The target is a SWIM-type domain-containing protein from Orbiculariae: MNFIIEETIAQLVENIRSEYQENENLSEGTLSMLSYLFDFTATQALDLVDHRCVSHIVSPSGRELYKVQRNTSEFHICLKNSNYCTCPSFIFHVLKKEQFMCKHKLAVILSSAMGLCKEVQYSDETVTLMLVGE

The starting binder is an antibody Fv: VH: QVQLQQSGPGLVKPSQTLSLTCTVAGGSISDEDLQWSWIRQPAGKGLEWIGRILATGSTKYNPSLKSRVTISVDTSKNQFSLRLSSVTAEDTAVYYCARSSIRGPEALRAFNVWGKGTTVTVSS VL: AIRMTQSPSSLSASVGDRVTITCQASQDIKDYLNWYQQKPGKAPKLLIYVADELKTGVPSRFSGSGFGTDFTFTISSLQPEDIATYYCQQSKNFPRTFGQGTKLEIK

The predicted pose of the binder on its target:
């Protein structure tokens, strides 16, 4: 069951990448599929994408993570290859399998597919500190 | 450093077809994130976007010109071209080719590289 | 097509002055608004993209702001080399459309 849903999401992401490259927009069908799979989380994630809230952070050694920040007082960290996020929704909903992913992780996936991440390089030390909550 | 090198005739007779070519130097036209545009500017006037092409051959045209415009790409020559048919004196302008990118971080969807321009006069 | 309206059409200012140019879109373009500088006989040069990001190598006296329909371009301290015509341009939708331009001169 989870494998089928993960495969559907992966296909949707590839369709978004190609559609966005062609048209610089998401079709009504794509938006409907996002709403079908993610409900209100899709709306929240797209708002984060539209406001450039996602940063892709890379270190010289090739370590990477994503920072999602709406304002200067609060941010959350997401990983590339899992649904992990430092936000409360990950602990209270995603880990309990009540939700596939939080809005922050969905925003990371969508921003990456559309090429809308801010690209930032930090030192290996800084990236390590961000991973441990510093 | 990417440069756009324009070529084509500067004088075209009314009712003929204007044909211009832009050659990409110091980079590849085949990059999937890049868009290749034509933009024109009549003397003393503003800028008008004509259209853009992707390396795949996919085009978007300004509706005001769509019936007369063809943009093409030749990836083997690292070139893209403009054809504007049935020209009149109103098509007299400086024609620019320009590059933009669908992806960040640098210059997202902005024309960050321009050719030097080709002055095209439509006159009998 | 999305219409872009610049104000003023022309202005004159002294070296060291703060200069502000505005641009209004006929519909929501989010932050997909770019600013170009064009000197006579030259191609436009990108200064600012996505409303407020300076292109690499552009002096920090240039800045932009805005989201939605109303956008502002500012030169914090006008320099003699800033004499040019400035254009805003939306990249939210096709066709791409430009403002009519603002001609900036030094008094």

Binder residues are marked HC (heavy chain) or LC (light chain), and unmarked residues are the target's. Numbering is sequential along each chain and follows no antibody scheme.

The site joins three stretches of the target: a polar helix and loop from Arg17 to Glu24, a charged patch at Asp50 and Arg52, and a run from Ser112 to Glu119. All structures and outcomes here are computed, not measured, with each effect based on a model's assessment of the predicted interface. Each step is compared with the working design, the best so far.

## Step 1: HC 102 and LC 94

Q: Does binding get worse or better with HC p.Ile102Glu/LC p.Phe94Asn?

A: Worse, by prediction, so both changes are dropped. HC Ile102, in CDR-H3, rests against Tyr20 and Glu24. Glutamate gives up Tyr20 and puts a negative charge beside Glu24. In CDR-L3, LC Phe94 also lies against Glu24, which asparagine hardly reaches. Repulsion and lost packing are both plausible causes.

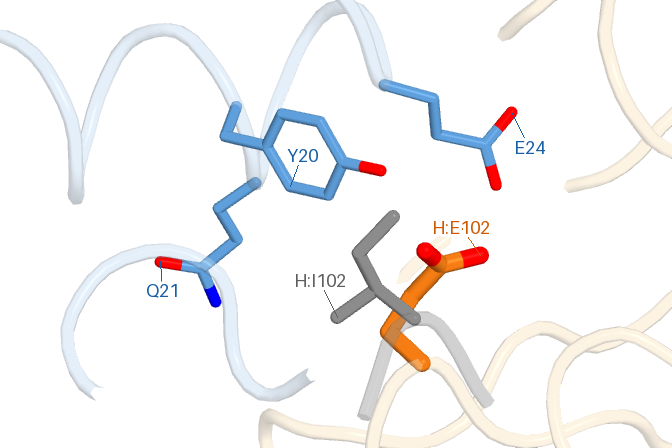
HC p.Ile102Glu is shown with the old side chain gray, the new one orange, and target Tyr20, Gln21 and Glu24 blue. In every panel, a dashed line is a polar contact in that particular model; the discussion ignores those that don't recur across predictions.

## Step 2: HC 102 and HC 109

Q: Is HC p.Ile102Tyr/HC p.Arg109Ile positive, negative or null for affinity?

A: Negative in the model, and the starting design stays. Tyrosine at HC 102 meets Gln21 instead of Tyr20 and Glu24. HC Arg109, also in CDR-H3, forms a salt bridge with Glu24 and hydrogen bonds to its backbone and to Tyr20. Isoleucine can make none of these bonds and merely leans on Glu24, which probably contributes to the loss.

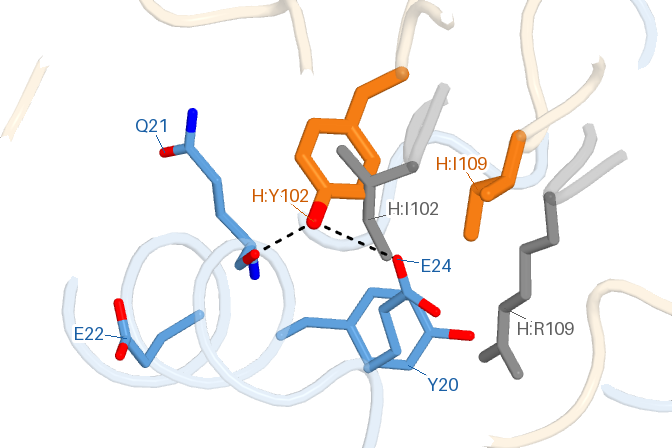
HC p.Ile102Tyr/HC p.Arg109Ile appears with target Tyr20, Gln21, Glu22 and Glu24.

## Step 3: HC 33 and HC 105

Q: Does HC p.Asp33Tyr/HC p.Pro105Asn weaken or strengthen the binder's grip?

A: It strengthens the predicted grip, and both changes enter the working design. HC Asp33, in CDR-H1, only grazes Gln21, whereas the longer tyrosine hydrogen-bonds to Arg17 and lies against Gly115. In CDR-H3, HC 105 touches Glu119 as either proline or asparagine.

Nearby, HC Glu32 now bonds to Gln21 through its side chain instead of its backbone, and HC Leu108 reaches target Arg52. HC Arg103 leaves Gly115 and no longer sits near the like charge of Arg17. The tyrosine offers a likely explanation, but this step cannot separate the two changes.

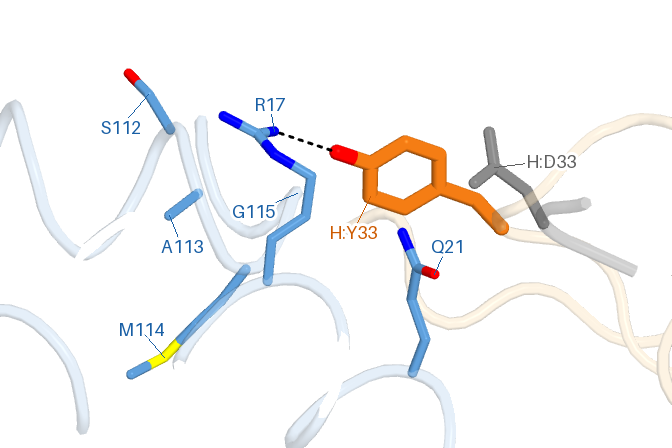
HC p.Asp33Tyr appears with target Arg17, Gln21 and Ser112 to Gly115.

## Step 4: HC 33 and LC 31

Q: Is HC p.Tyr33Leu/LC p.Asp31Tyr a gain-of-affinity pair?

A: No, predicted affinity falls sharply, and the pair is discarded. Leucine at HC 33 settles on Gln21, abandoning Arg17 and Gly115. In CDR-L1, LC Asp31 trades its salt bridge with target Arg52 for a tyrosine spread over Asp50, His51 and Arg52. The added packing apparently cannot replace the lost polar bonds.

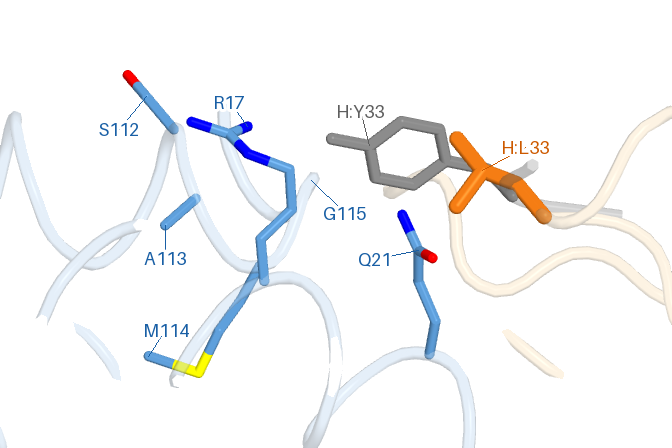
HC p.Tyr33Leu appears with target Arg17, Gln21 and Ser112 to Gly115.

## Step 5: HC 108 and LC 91

Q: Would HC p.Leu108Ile/LC p.Ser91Asn count as affinity-maturing?

A: No, it erodes modelled affinity, so neither change is kept. HC Leu108, in CDR-H3, fits against target Arg52 and Leu116, while isoleucine only brushes Leu116. LC 91, in CDR-L3, stays at the fringe of Glu24. The hydrogen bonds from HC Glu32 to Gln21 and HC Tyr33 to Arg17 also disappear. Isoleucine branches closer to the backbone and may fit less well, though the LC change could share the blame.

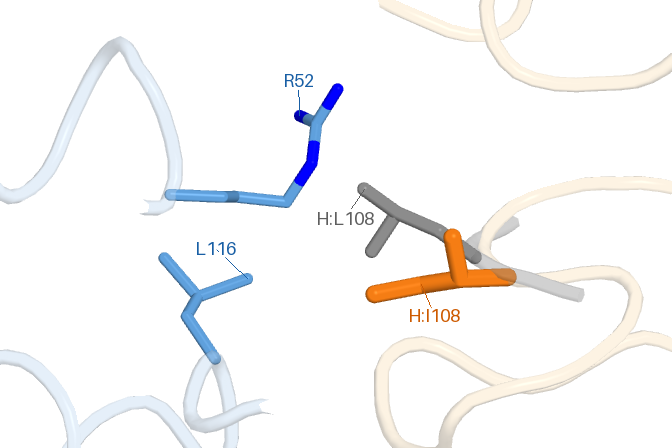
HC p.Leu108Ile appears with target Arg52 and Leu116.

## Step 6: LC 91

Q: Is binding worse or better with LC p.Ser91Ala?

A: Most likely neither, the model suggests, so serine stays. Both side chains scarcely reach Glu24, and the serine hydroxyl seems to add little.

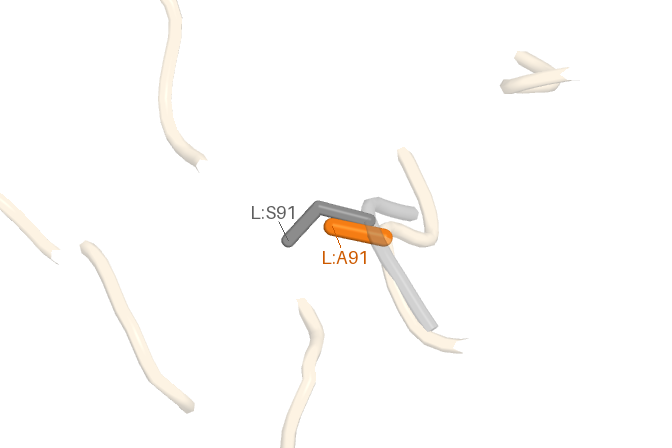
LC p.Ser91Ala is shown with no target residue close enough to draw.

## Step 7: HC 33 and LC 32

Q: How does HC p.Tyr33Thr/LC p.Tyr32Met rate for affinity: positive, negative or null?

A: Negative, as computed, and both tyrosines remain. The short threonine at HC 33 loses Arg17 and Gly115 and just skims Gln21. LC Tyr32, in CDR-L1, has only faint contact with target Tyr20 and Arg52 in the working design, and methionine has equally faint contact with Leu116. HC Ile102 also comes off Tyr20. The contacts point toward HC 33 as the larger cost, without proving it.

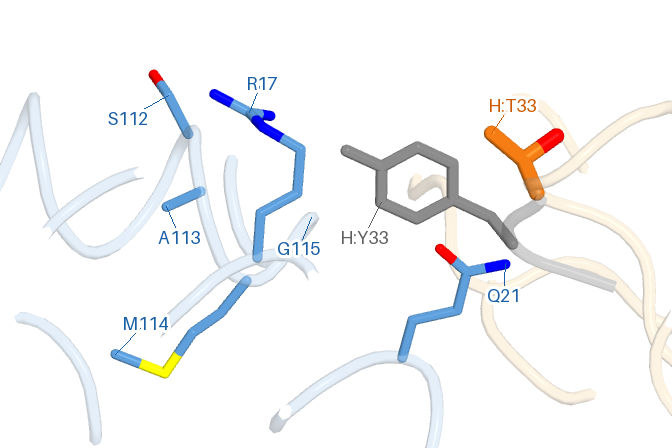
HC p.Tyr33Thr appears with target Arg17, Gln21 and Ser112 to Gly115.

## Step 8: HC 104

Q: Does HC p.Gly104Ala loosen or tighten the hold on the target?

A: It is predicted to tighten it, and alanine joins the working design. This CDR-H3 residue keeps its backbone hydrogen bond to the backbone of Gly115, while the new methyl group meets Leu116. HC Tyr33 also gains a hydrogen bond to the Ala113 backbone. The benefit probably comes from the added nonpolar contact, and perhaps from a less flexible loop.

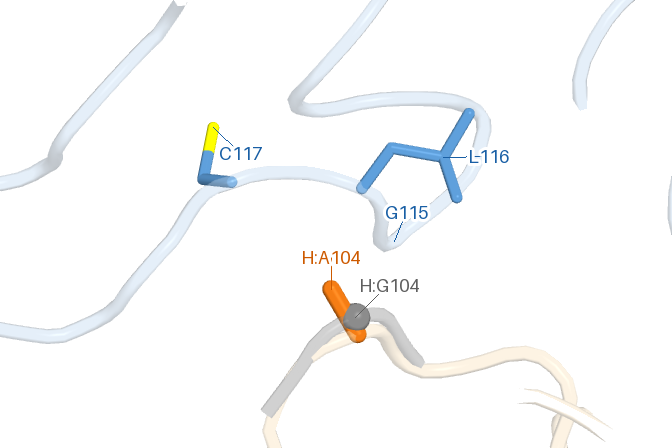
HC p.Gly104Ala appears with target Gly115, Leu116 and Cys117.

## Step 9: HC 55

Q: Is HC p.Ala55Pro a gain-of-affinity substitution?

A: No, expected affinity is essentially unchanged, and alanine is retained. Neither residue at this CDR-H2 position makes lasting contact with the target, which may be why the rigid proline is tolerated.

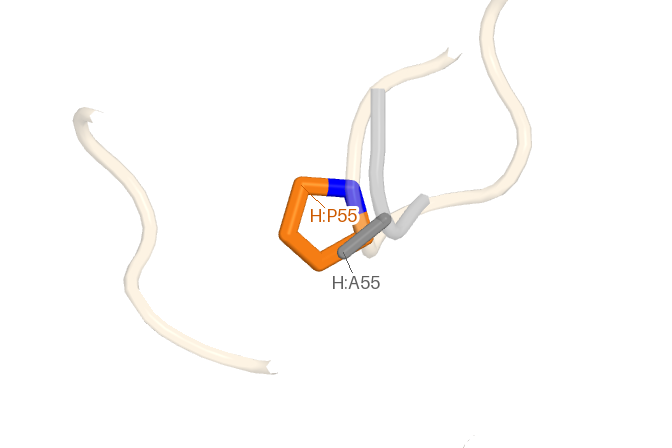
HC p.Ala55Pro is shown with no target residue within drawing range.

## Step 10: HC 54 and LC 92

Q: Would HC p.Leu54Phe/LC p.Lys92Asn mature affinity?

A: No, predicted affinity declines, and the working design stands. HC Leu54, in CDR-H2, lightly touches Gln21 and Glu22, and phenylalanine sits more fully on Gln21. In CDR-L3, asparagine loses the marginal contact of LC Lys92 with Glu24. Meanwhile HC Glu32 reverts to a backbone bond with Gln21, and HC Tyr33 loses its bond to Arg17. The ring may disturb its neighbours, or removing a positive charge near Glu24 may hurt.

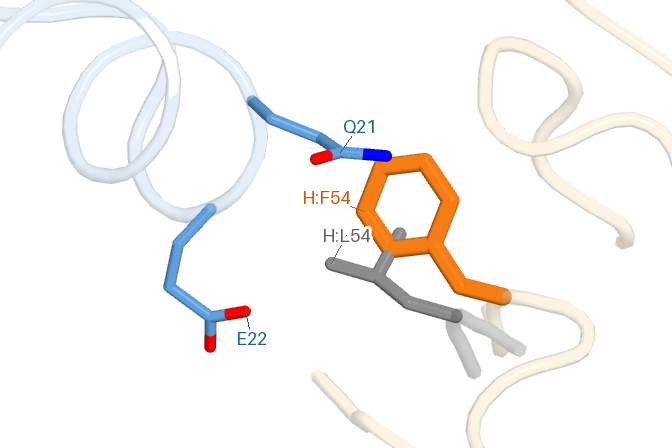
HC p.Leu54Phe appears with target Gln21 and Glu22.

## Step 11: HC 52 and HC 109

Q: Does binding become worse or better with HC p.Arg52Asn/HC p.Arg109Met?

A: Far worse, the model predicts, so both arginines stay. HC Arg52, in CDR-H2, hydrogen-bonds to the Glu22 backbone, whereas the shorter asparagine finds no stable partner. Methionine at HC 109 lies against Tyr20 and Glu24 but forfeits the hydrogen bonds and salt bridge. HC Tyr33 also slips from Ala113 and Gly115. As in step 2, nonpolar contact seems a poor substitute for HC Arg109, although neither step changes it alone.

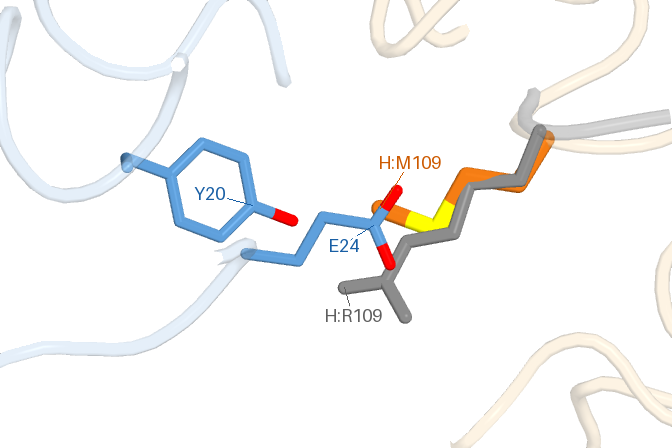
HC p.Arg109Met appears with target Tyr20 and Glu24.

## Step 12: HC 106

Q: Is HC p.Glu106Asp positive, negative or null for affinity?

A: Null, by prediction, and it is not adopted. The change shortens a CDR-H3 side chain while preserving its charge. Neither version engages the target consistently, so there is presumably little to gain or lose.

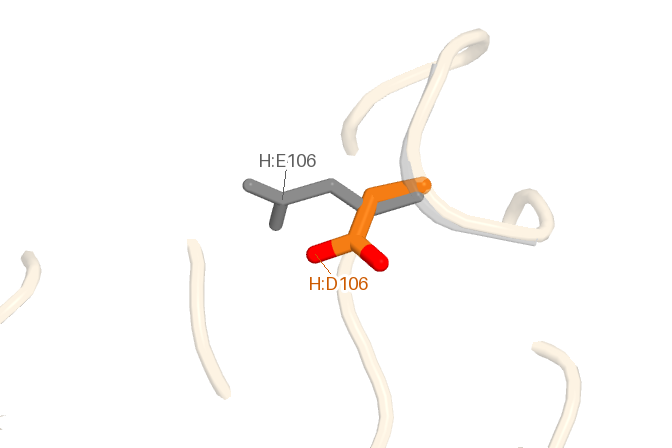
HC p.Glu106Asp is shown with no target residue near enough to include.

## Step 13: HC 112

Q: Does HC p.Asn112Asp weaken or strengthen the grip?

A: Neither, as the modelled grip is about the same, and asparagine stays. This CDR-H3 position has no persistent target contact before or after, so the new negative charge probably matters little to the interface.

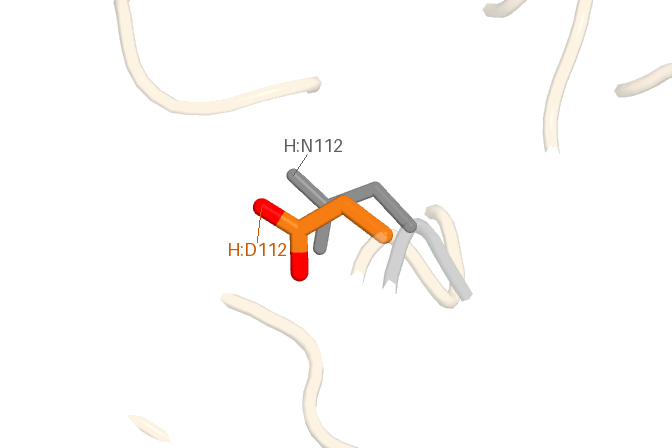
HC p.Asn112Asp is shown with no target residue close enough to draw.

## Step 14: HC 30 and HC 35

Q: Does HC p.Ser30Asn/HC p.Gln35Arg bring a gain of affinity?

A: No, computed affinity stays about level, and these CDR-H1 changes are set aside. HC 30 has no regular partner either way. At HC 35, arginine replaces a hydrogen bond to Glu24 with a salt bridge and also bonds to the side chain and backbone of Gln21. HC Asn105 gains contact with Lys118 and a bond to the Glu119 backbone. However, HC Glu32 releases Gln21 and HC Tyr33 loses its bond to Arg17, so gains and losses may cancel.

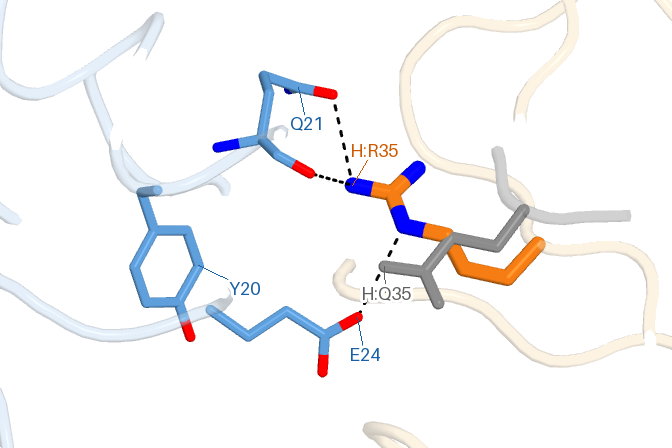
HC p.Gln35Arg appears with target Tyr20, Gln21 and Glu24.

## The resulting design

The best design is the one from step 8, carrying HC p.Asp33Tyr/HC p.Gly104Ala/HC p.Pro105Asn. It is predicted to bind far better than the start, and its interface is modelled with confidence.

Its sequence is: VH: QVQLQQSGPGLVKPSQTLSLTCTVAGGSISDEYLQWSWIRQPAGKGLEWIGRILATGSTKYNPSLKSRVTISVDTSKNQFSLRLSSVTAEDTAVYYCARSSIRANEALRAFNVWGKGTTVTVSS VL: AIRMTQSPSSLSASVGDRVTITCQASQDIKDYLNWYQQKPGKAPKLLIYVADELKTGVPSRFSGSGFGTDFTFTISSLQPEDIATYYCQQSKNFPRTFGQGTKLEIK

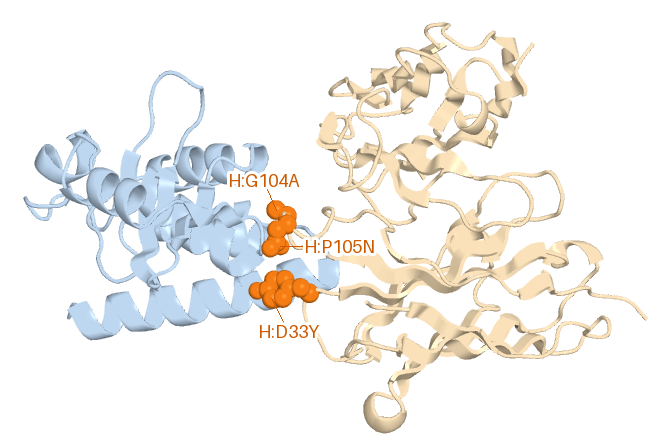
The whole final complex shows the target in pale blue, the binder in pale orange and the side chains that differ from the start as orange spheres.

## What the target wants

Around Glu24, the predictions favor positive and polar partners flanked by nonpolar packing. HC Arg109 and LC Arg96 supply salt bridges, HC Gln35 a hydrogen bond, and HC Ile102 and LC Phe94 the packing. Along the adjoining helix, HC Glu32, HC Arg52, HC Ser58 and HC Lys60 hydrogen-bond to the stretch from Gln21 to Asn23.

Near Gly115 and Leu116, they favor a long, hydrogen-bonding aromatic at HC 33, alanine over glycine at HC 104, and leucine at HC 108, with HC Asn105 beside Glu119. At the charged patch, LC Lys30 and LC Asp31 complement target Asp50 and Arg52.

The predictions argue against an acid beside Glu24, a smaller residue in place of HC Tyr33, and trading salt bridges for nonpolar bulk, although each warning comes from paired changes. Single changes with little or no target contact bring no predicted gain, and new contacts may achieve nothing if they displace existing ones.